# Substitutions in a minibinder against urease subunit gamma

The starting design was a 93-residue minibinder that laid its first helix, a strand and nearby loops against a largely helical surface of urease subunit gamma from Acinetobacter baylyi. All structures and outcomes here were computed, and none was confirmed by experiment.

Target sequence: MELNPTEKDKMLIFTAGLVAERRKARGLKLNYPEAVAFISAALLEGARDGMSVAELMHYGTTLLSKSDVMDGVAEMIAEVQVEATFPDGSKLVTVHQPIV

Starting design: QSYAEQAADVIREAFELMGAPSRIYELPDGGALAVPDLDYDDPNVKNPEVLVFFILKNKVAEKPEAINITGMSDEDIYQRAKARYEEVKRENQ

This is the structural model for those sequences.
Amino acid sequence: MELNPTEKDKMLIFTAGLVAERRKARGLKLNYPEAVAFISAALLEGARDGMSVAELMHYGTTLLSKSDVMDGVAEMIAEVQVEATFPDGSKLVTVHQPIV
Amino acid sequence: QSYAEQAADVIREAFELMGAPSRIYELPDGGALAVPDLDYDDPNVKNPEVLVFFILKNKVAEKPEAINITGMSDEDIYQRAKARYEEVKRENQ
């Protein structure tokens, strides 16, 4: 069985997200790629759980605070965008300014 | 290239992007173990942990597991992860 590019991207996001989640649980501050992965993975999971695009756009702003990330990371992340699978097809979810 | 090799490559790429060192072990049954360090940027770590991803022949197991590796050699880590891999494999039949 061969992984197509979309499957590889989701696997990368979920894997990186699980590492970021464990690091956050240990009290470590997340760097830029860890914060992006944490939010991206949560958005993909939310879509699988049946959340709408509108719900995910709000949900994505509730996941990390500035205290959860290294200095400057919140300002580095203008948006997080994922292609998520919904019952009615794949859709793009964009969360603007997710860390406040 | 097998499924497990492709999955291991993707997981290694994820860790490389985050700057996390990782161990990759290929297994005789066609599976693999991907084992990133969780404390890779903490100079004061006292109880280091790794996360173990169990890569079965046809899928990555749903839940990776954290292992405290204090005082463990690389061989110790491999053997413990491999023993757990065999249990995970049976659970996914």

On the binder's first helix, Tyr3 and Gln6 held the target's N-terminus, while Ala7, Val10, Ile11, Ala14, Phe15 and Met18 covered a mostly nonpolar stripe including target Met11, Leu12, Thr15 and Val19. Binder Leu51 and Phe53 met that stripe from the third strand. Farther along, binder Asp39, Asp41 and Glu49 formed salt bridges with a cluster of target arginines: Arg22, Arg23 and Arg26.

A script chose the substitutions. Each mutant was made from, and compared with, the best design so far, called the incumbent.

## 1. P28K/V45A/L51M

Binder Leu51 rested on target Val19. In the binder's loops, Val45 grazed target Arg26 and Pro28 had no lasting contact. The mutant outperformed the starting design in silico and became the incumbent.

Met51 reached target Leu18 and Arg22 as well as Val19, while Lys28 and Ala45 stayed off the interface. Binder Ala66 also met target Arg22, and binder Gln6 gained a hydrogen bond to target Glu2. Methionine's longer, flexible chain may have helped, but its effect was not isolated.

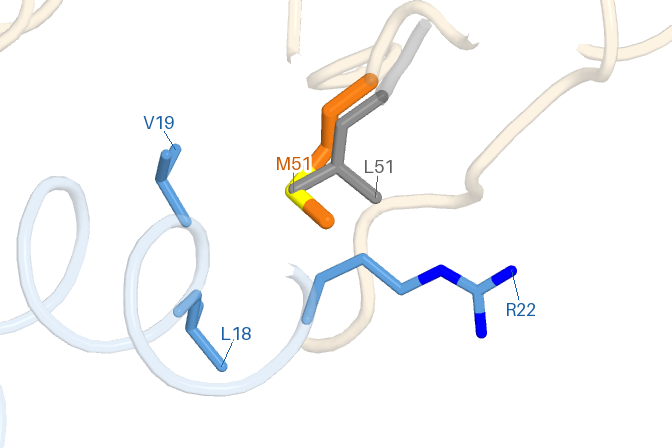
L51M is shown with the old side chain in gray, the new one in orange and target Leu18, Val19 and Arg22 in blue. Dashes in these pictures mark polar contacts in a single prediction; the description keeps to bonds found in a majority of the models.

## 2. Y3F/L38F

Binder Tyr3 lay against target Met1 and Leu3. Loop residue Leu38 touched target Val19 and made a backbone hydrogen bond to target Arg23. The pair was expected to reduce affinity greatly and was discarded.

Phe3 kept only Leu3. Phe38 contacted target Val19 and Arg22, and its backbone bond moved to Arg26. Binder Gln6 lost its hydrogen bonds to the target's N-terminus, and binder Ile11 left target Thr15, suggesting that a bulkier loop residue may have shifted the helix.

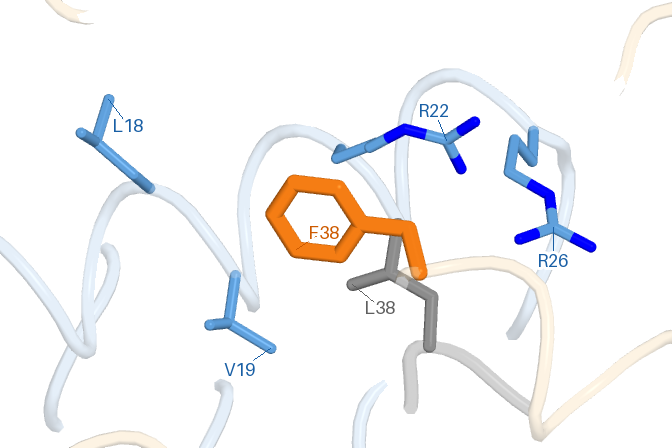
L38F is shown with target Leu18, Val19, Arg22 and Arg26.

## 3. F15A/A66E

Binder Phe15 covered target Thr15 and Val19, and Ala66, on the fourth strand, sat against target Arg22. This mutant underperformed by a wide margin in silico, and the incumbent stayed.

Its placement on the target was too uncertain to assign contacts. Removing the aromatic ring could have left a cavity over the nonpolar stripe, though the new glutamate may also have contributed.

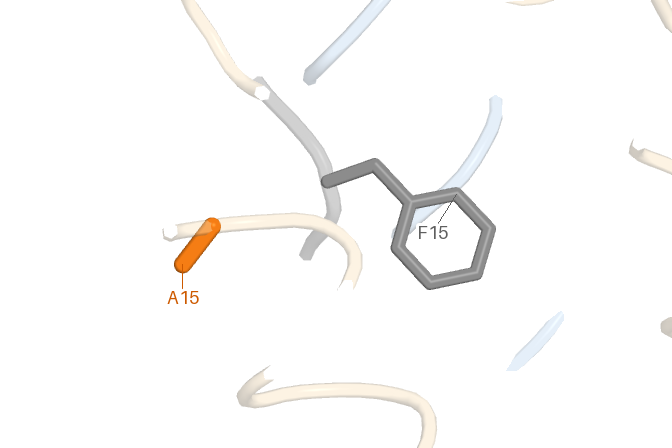
F15A is shown with the incumbent overlaid on the mutant's pose.

## 4. L17V/E49W

Binder Leu17 touched target Leu12, and Glu49 formed salt bridges with target Arg22 and Arg26. Expected to be a much weaker binder, the mutant was dropped.

No reliable binding arrangement emerged. Tryptophan cannot replace glutamate's charge pairing, and β-branched valine suits a helix less well than leucine, so either could have been responsible.

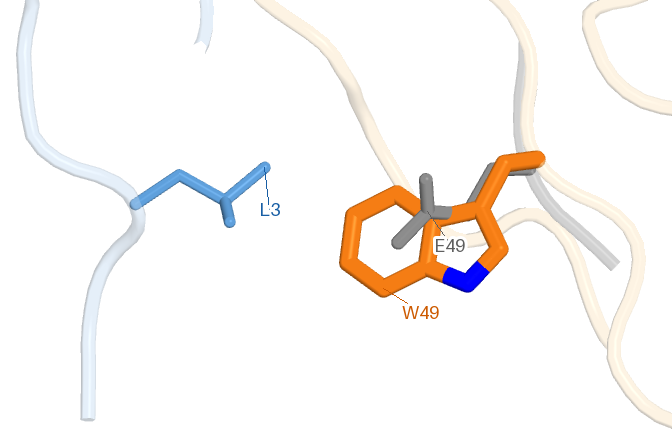
E49W is shown with target Leu3, the incumbent overlaid on the mutant's pose.

## 5. Y3F/A66T

Binder Tyr3 contacted target Met1 and Leu3, while Ala66 contacted target Arg22. Predicted affinity was essentially unchanged, and neither substitution was kept.

Phe3 retained both partners and added target Met11, and Thr66 remained on Arg22. The tyrosine hydroxyl therefore seemed dispensable, which made L38F the likelier cause of the loss in mutant 2.

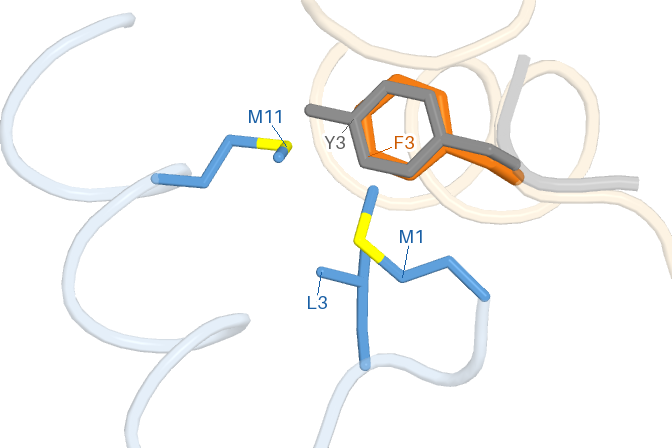
Y3F is shown with target Met1, Leu3 and Met11.

## 6. Q6H/L17M/E49Y

Binder Gln6 hydrogen-bonded to target Glu2 and the backbone of Leu3. Binder Leu17 lay on target Leu12, and Glu49 paired with target Arg22 and Arg26. In silico, the mutant underperformed severely and was rejected.

It could not be placed on the target with confidence. As in mutant 4, an aromatic residue had replaced the acid facing the arginines, a plausible shared cause. However, both mutants also altered position 17, and histidine may not have reproduced glutamine's hydrogen bonds.

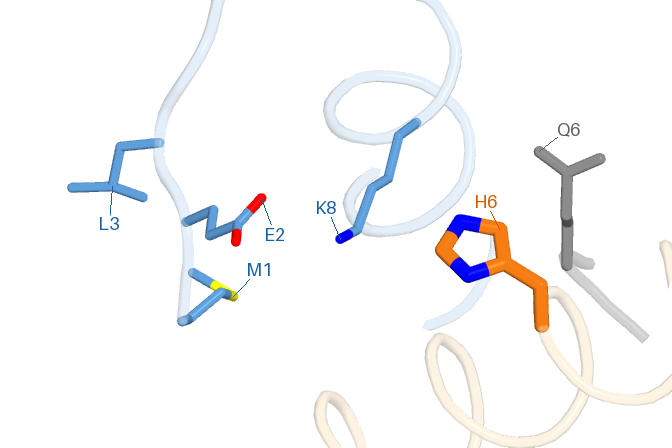
Q6H is shown with target Met1, Glu2, Leu3 and Lys8.

## 7. A7F/L17I/A66Q

Binder Ala7, Leu17 and Ala66 touched target Met11, Leu12 and Arg22, respectively. Together the substitutions were expected to reduce affinity sharply, so the incumbent remained.

Each new residue kept the same partner, Gln66 through a hydrogen bond, but binder Glu49 lost its salt bridge to target Arg22 and binder Leu38 left target Val19. Glutamine may have competed for the arginine, or phenylalanine may have crowded a site suited to alanine.

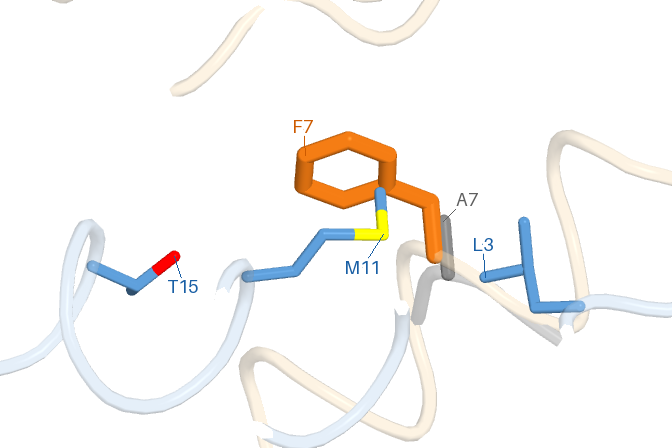
A7F is shown with target Leu3, Met11 and Thr15.

## 8. K57P

Binder Lys57 sat in a loop with no persistent target contact. The mutant performed on a par with the incumbent in silico and was not adopted.

Pro57 also stayed clear of the target, and the loop apparently tolerated its rigidity. The hydrogen bond from binder Gln6 to target Glu2 disappeared, suggesting that it mattered little.

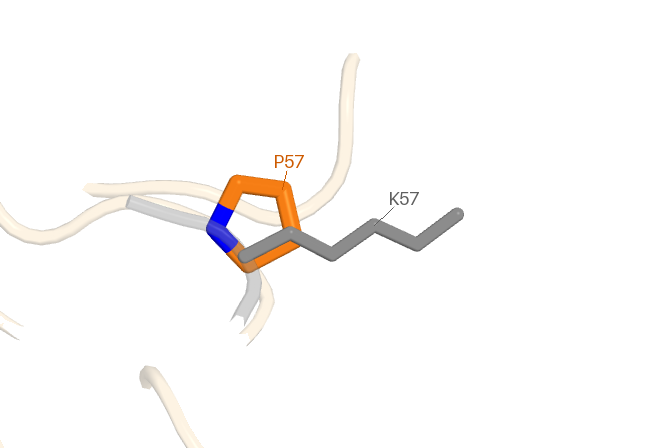
K57P is shown in close-up.

## 9. R23G/A45V/K57L

The binder's own Arg23, on its first strand, and its loop residues Ala45 and Lys57 all lacked stable contact with the target. The mutant was expected to be a far weaker binder and was set aside.

Its modelled position was unreliable, and the old contacts offered no explanation. Glycine in a strand may have destabilized the binder's fold, though this was not tested separately.

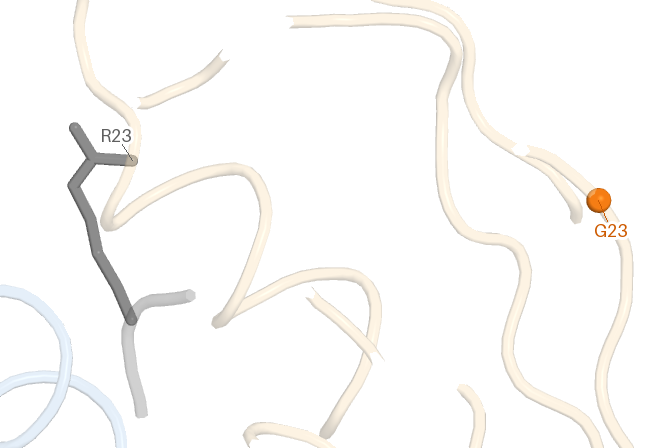
Binder substitution R23G is shown with the incumbent overlaid on the mutant's pose.

## 10. E49D

Binder Glu49 bridged target Arg22 and Arg26 and also lay against the latter. Shortening it by one methylene was expected to reduce affinity, and glutamate was retained.

Asp49 paired only with Arg22, and binder Leu38 and Phe53 lost contact with target Val19. Since the charge was unchanged, reach was probably what let glutamate engage both arginines.

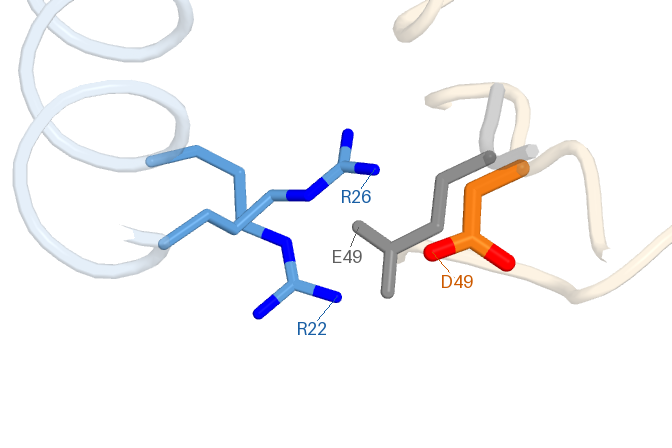
E49D is shown with target Arg22 and Arg26.

## 11. E13R/M51I

Binder Glu13 rested on target Leu12, and Met51 spanned target Leu18, Val19 and Arg22. The mutant roughly matched the incumbent in silico and was not carried forward.

Arg13 made no lasting contact, and Ile51 only brushed methionine's partners. Meanwhile, binder Met18 and Tyr40 gained hydrogen bonds to target Asn31, and binder Leu17 met target Pro33. Either these gains offset the looser packing, or Met51 mattered less than its contacts implied.

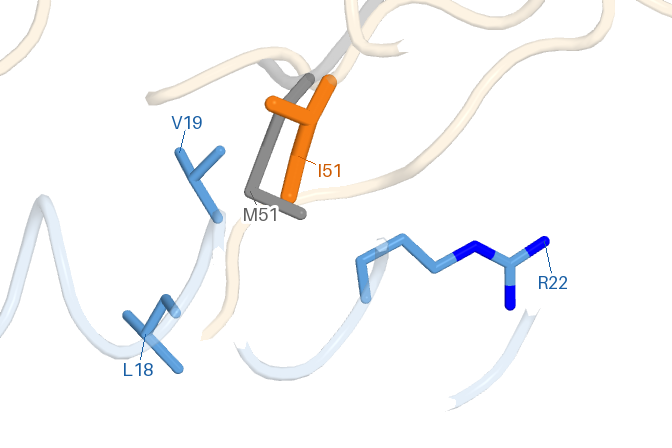
M51I is shown with target Leu18, Val19 and Arg22.

## 12. P36V/E75D

Neither binder Pro36, on the second strand, nor Glu75, on the second helix, touched the target consistently. The pair was expected to enhance affinity, and this mutant became the incumbent.

Val36 only grazed target Val19 and Asp75 stayed off the interface, so contacts explained little. Valine favors strands far more than proline does and may have steadied the sheet, but the two substitutions were not separated.

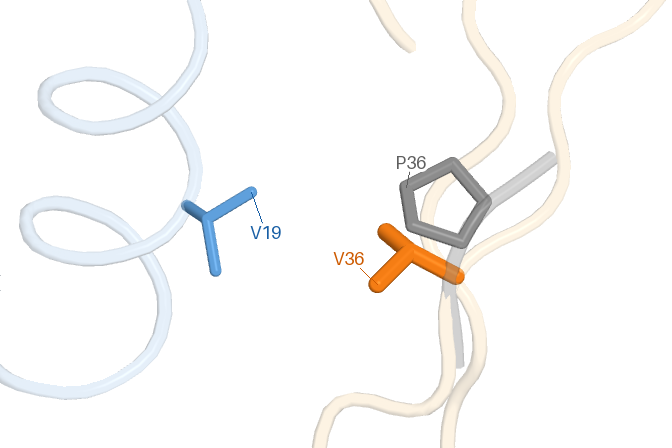
P36V is shown with target Val19.

## 13. I11H

Binder Ile11, on the first helix, leaned on target Thr15. With histidine there, the mutant was expected to be a stronger binder, and it replaced the incumbent.

His11 kept that contact, added a hydrogen bond to Thr15 and reached target Met11. The gain belonged to this substitution alone, probably because the imidazole ring could pack against the stripe while giving the threonine's hydroxyl a polar partner.

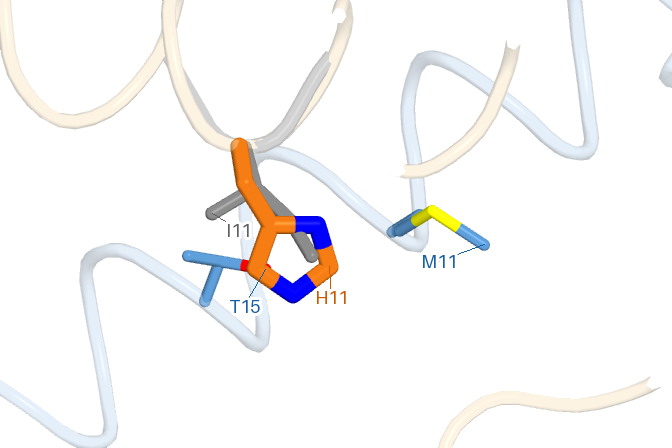
I11H is shown with target Met11 and Thr15.

## 14. L17F/N58S/V60R

In this incumbent, binder Leu17 lay on target Pro33. In a binder loop, Asn58 brushed target Met1 and Val60 contacted target Met11. Little change in affinity was expected, and the incumbent stood.

Phe17 stayed on Pro33, while Ser58 and Arg60 had no stable partners. Binder Tyr3 moved from target Met1 to Glu2. The loop's contacts seemed either peripheral or offset by small adjustments along the helix.

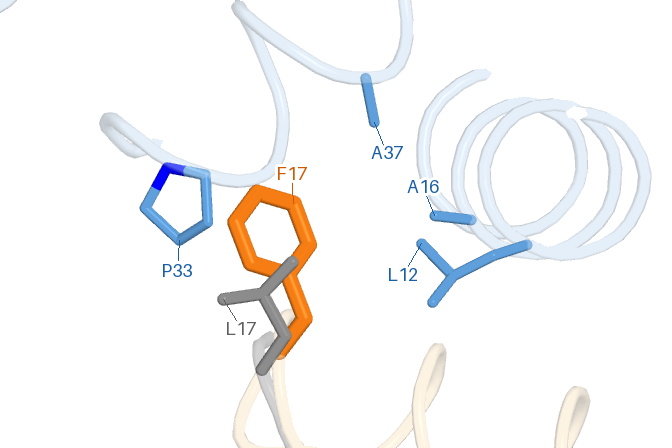
L17F is shown with target Leu12, Ala16, Pro33 and Ala37.

## 15. V10Y/E49D/N58L

Binder Val10 nestled among target Lys8, Met11 and Leu12. Binder Glu49 bridged target Arg22 and Arg26, and Asn58 grazed target Met1. The mutant underperformed heavily in silico and was discarded.

Tyr10 lost Leu12, Asp49 paired only with Arg26, and Leu58 made no lasting contact. Binder Tyr3 also came away from target Met1 and Leu3. Aspartate again reached just one arginine, and the larger loss than with E49D alone suggested an added cost, perhaps from bulky tyrosine displacing the start of the helix.

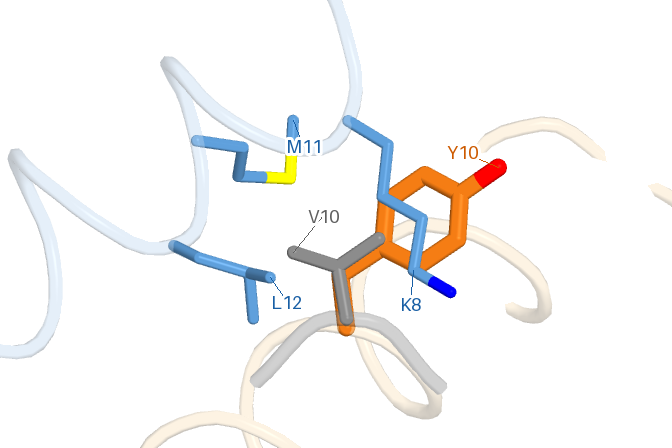
V10Y is shown with target Lys8, Met11 and Leu12.

## The final design and what the target wants

Mutant 13 was the best overall. It carried P28K/P36V/V45A/L51M/E75D together with I11H, had a confidently predicted interface, and far outperformed the starting design in silico.

Final design: QSYAEQAADVHREAFELMGAPSRIYELKDGGALAVVDLDYDDPNAKNPEVMVFFILKNKVAEKPEAINITGMSDDDIYQRAKARYEEVKRENQ

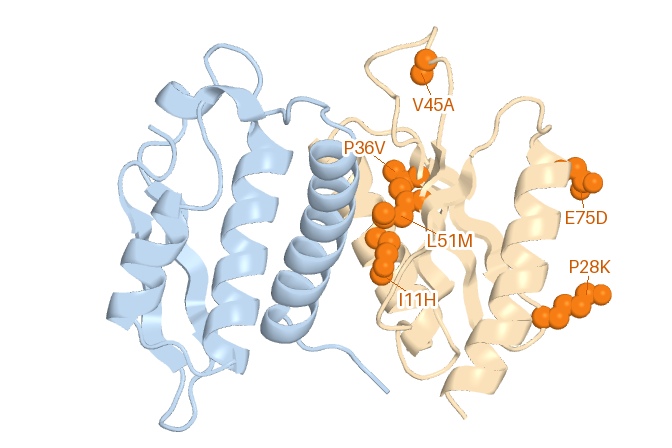
The final complex is shown with the target in pale blue, the binder in pale orange and the side chains that differ from the start as orange spheres.

The predictions favored close nonpolar cover of the target helix from Met11 to Val19. The binder supplied it with small side chains at positions 7, 10 and 14, aromatic rings at 15 and 53, and methionines at 18 and 51, plus a histidine at 11 that hydrogen-bonded to target Thr15. At the target's arginine cluster they favored acids, with glutamate preferred over aspartate at binder position 49, supported by Asp39 and Asp41, which were never varied. At the edges, an aromatic residue at binder position 3 and Gln6 held the target's N-terminus, while binder Tyr40 hydrogen-bonded to target Arg23, Asn31 and Glu34.

The predictions most directly disfavored shortening binder Glu49. On the less certain evidence of combined substitutions, they also argued against aromatic residues at binder positions 7, 10, 38 and 49, removing the ring at 15, and putting glycine in the first strand.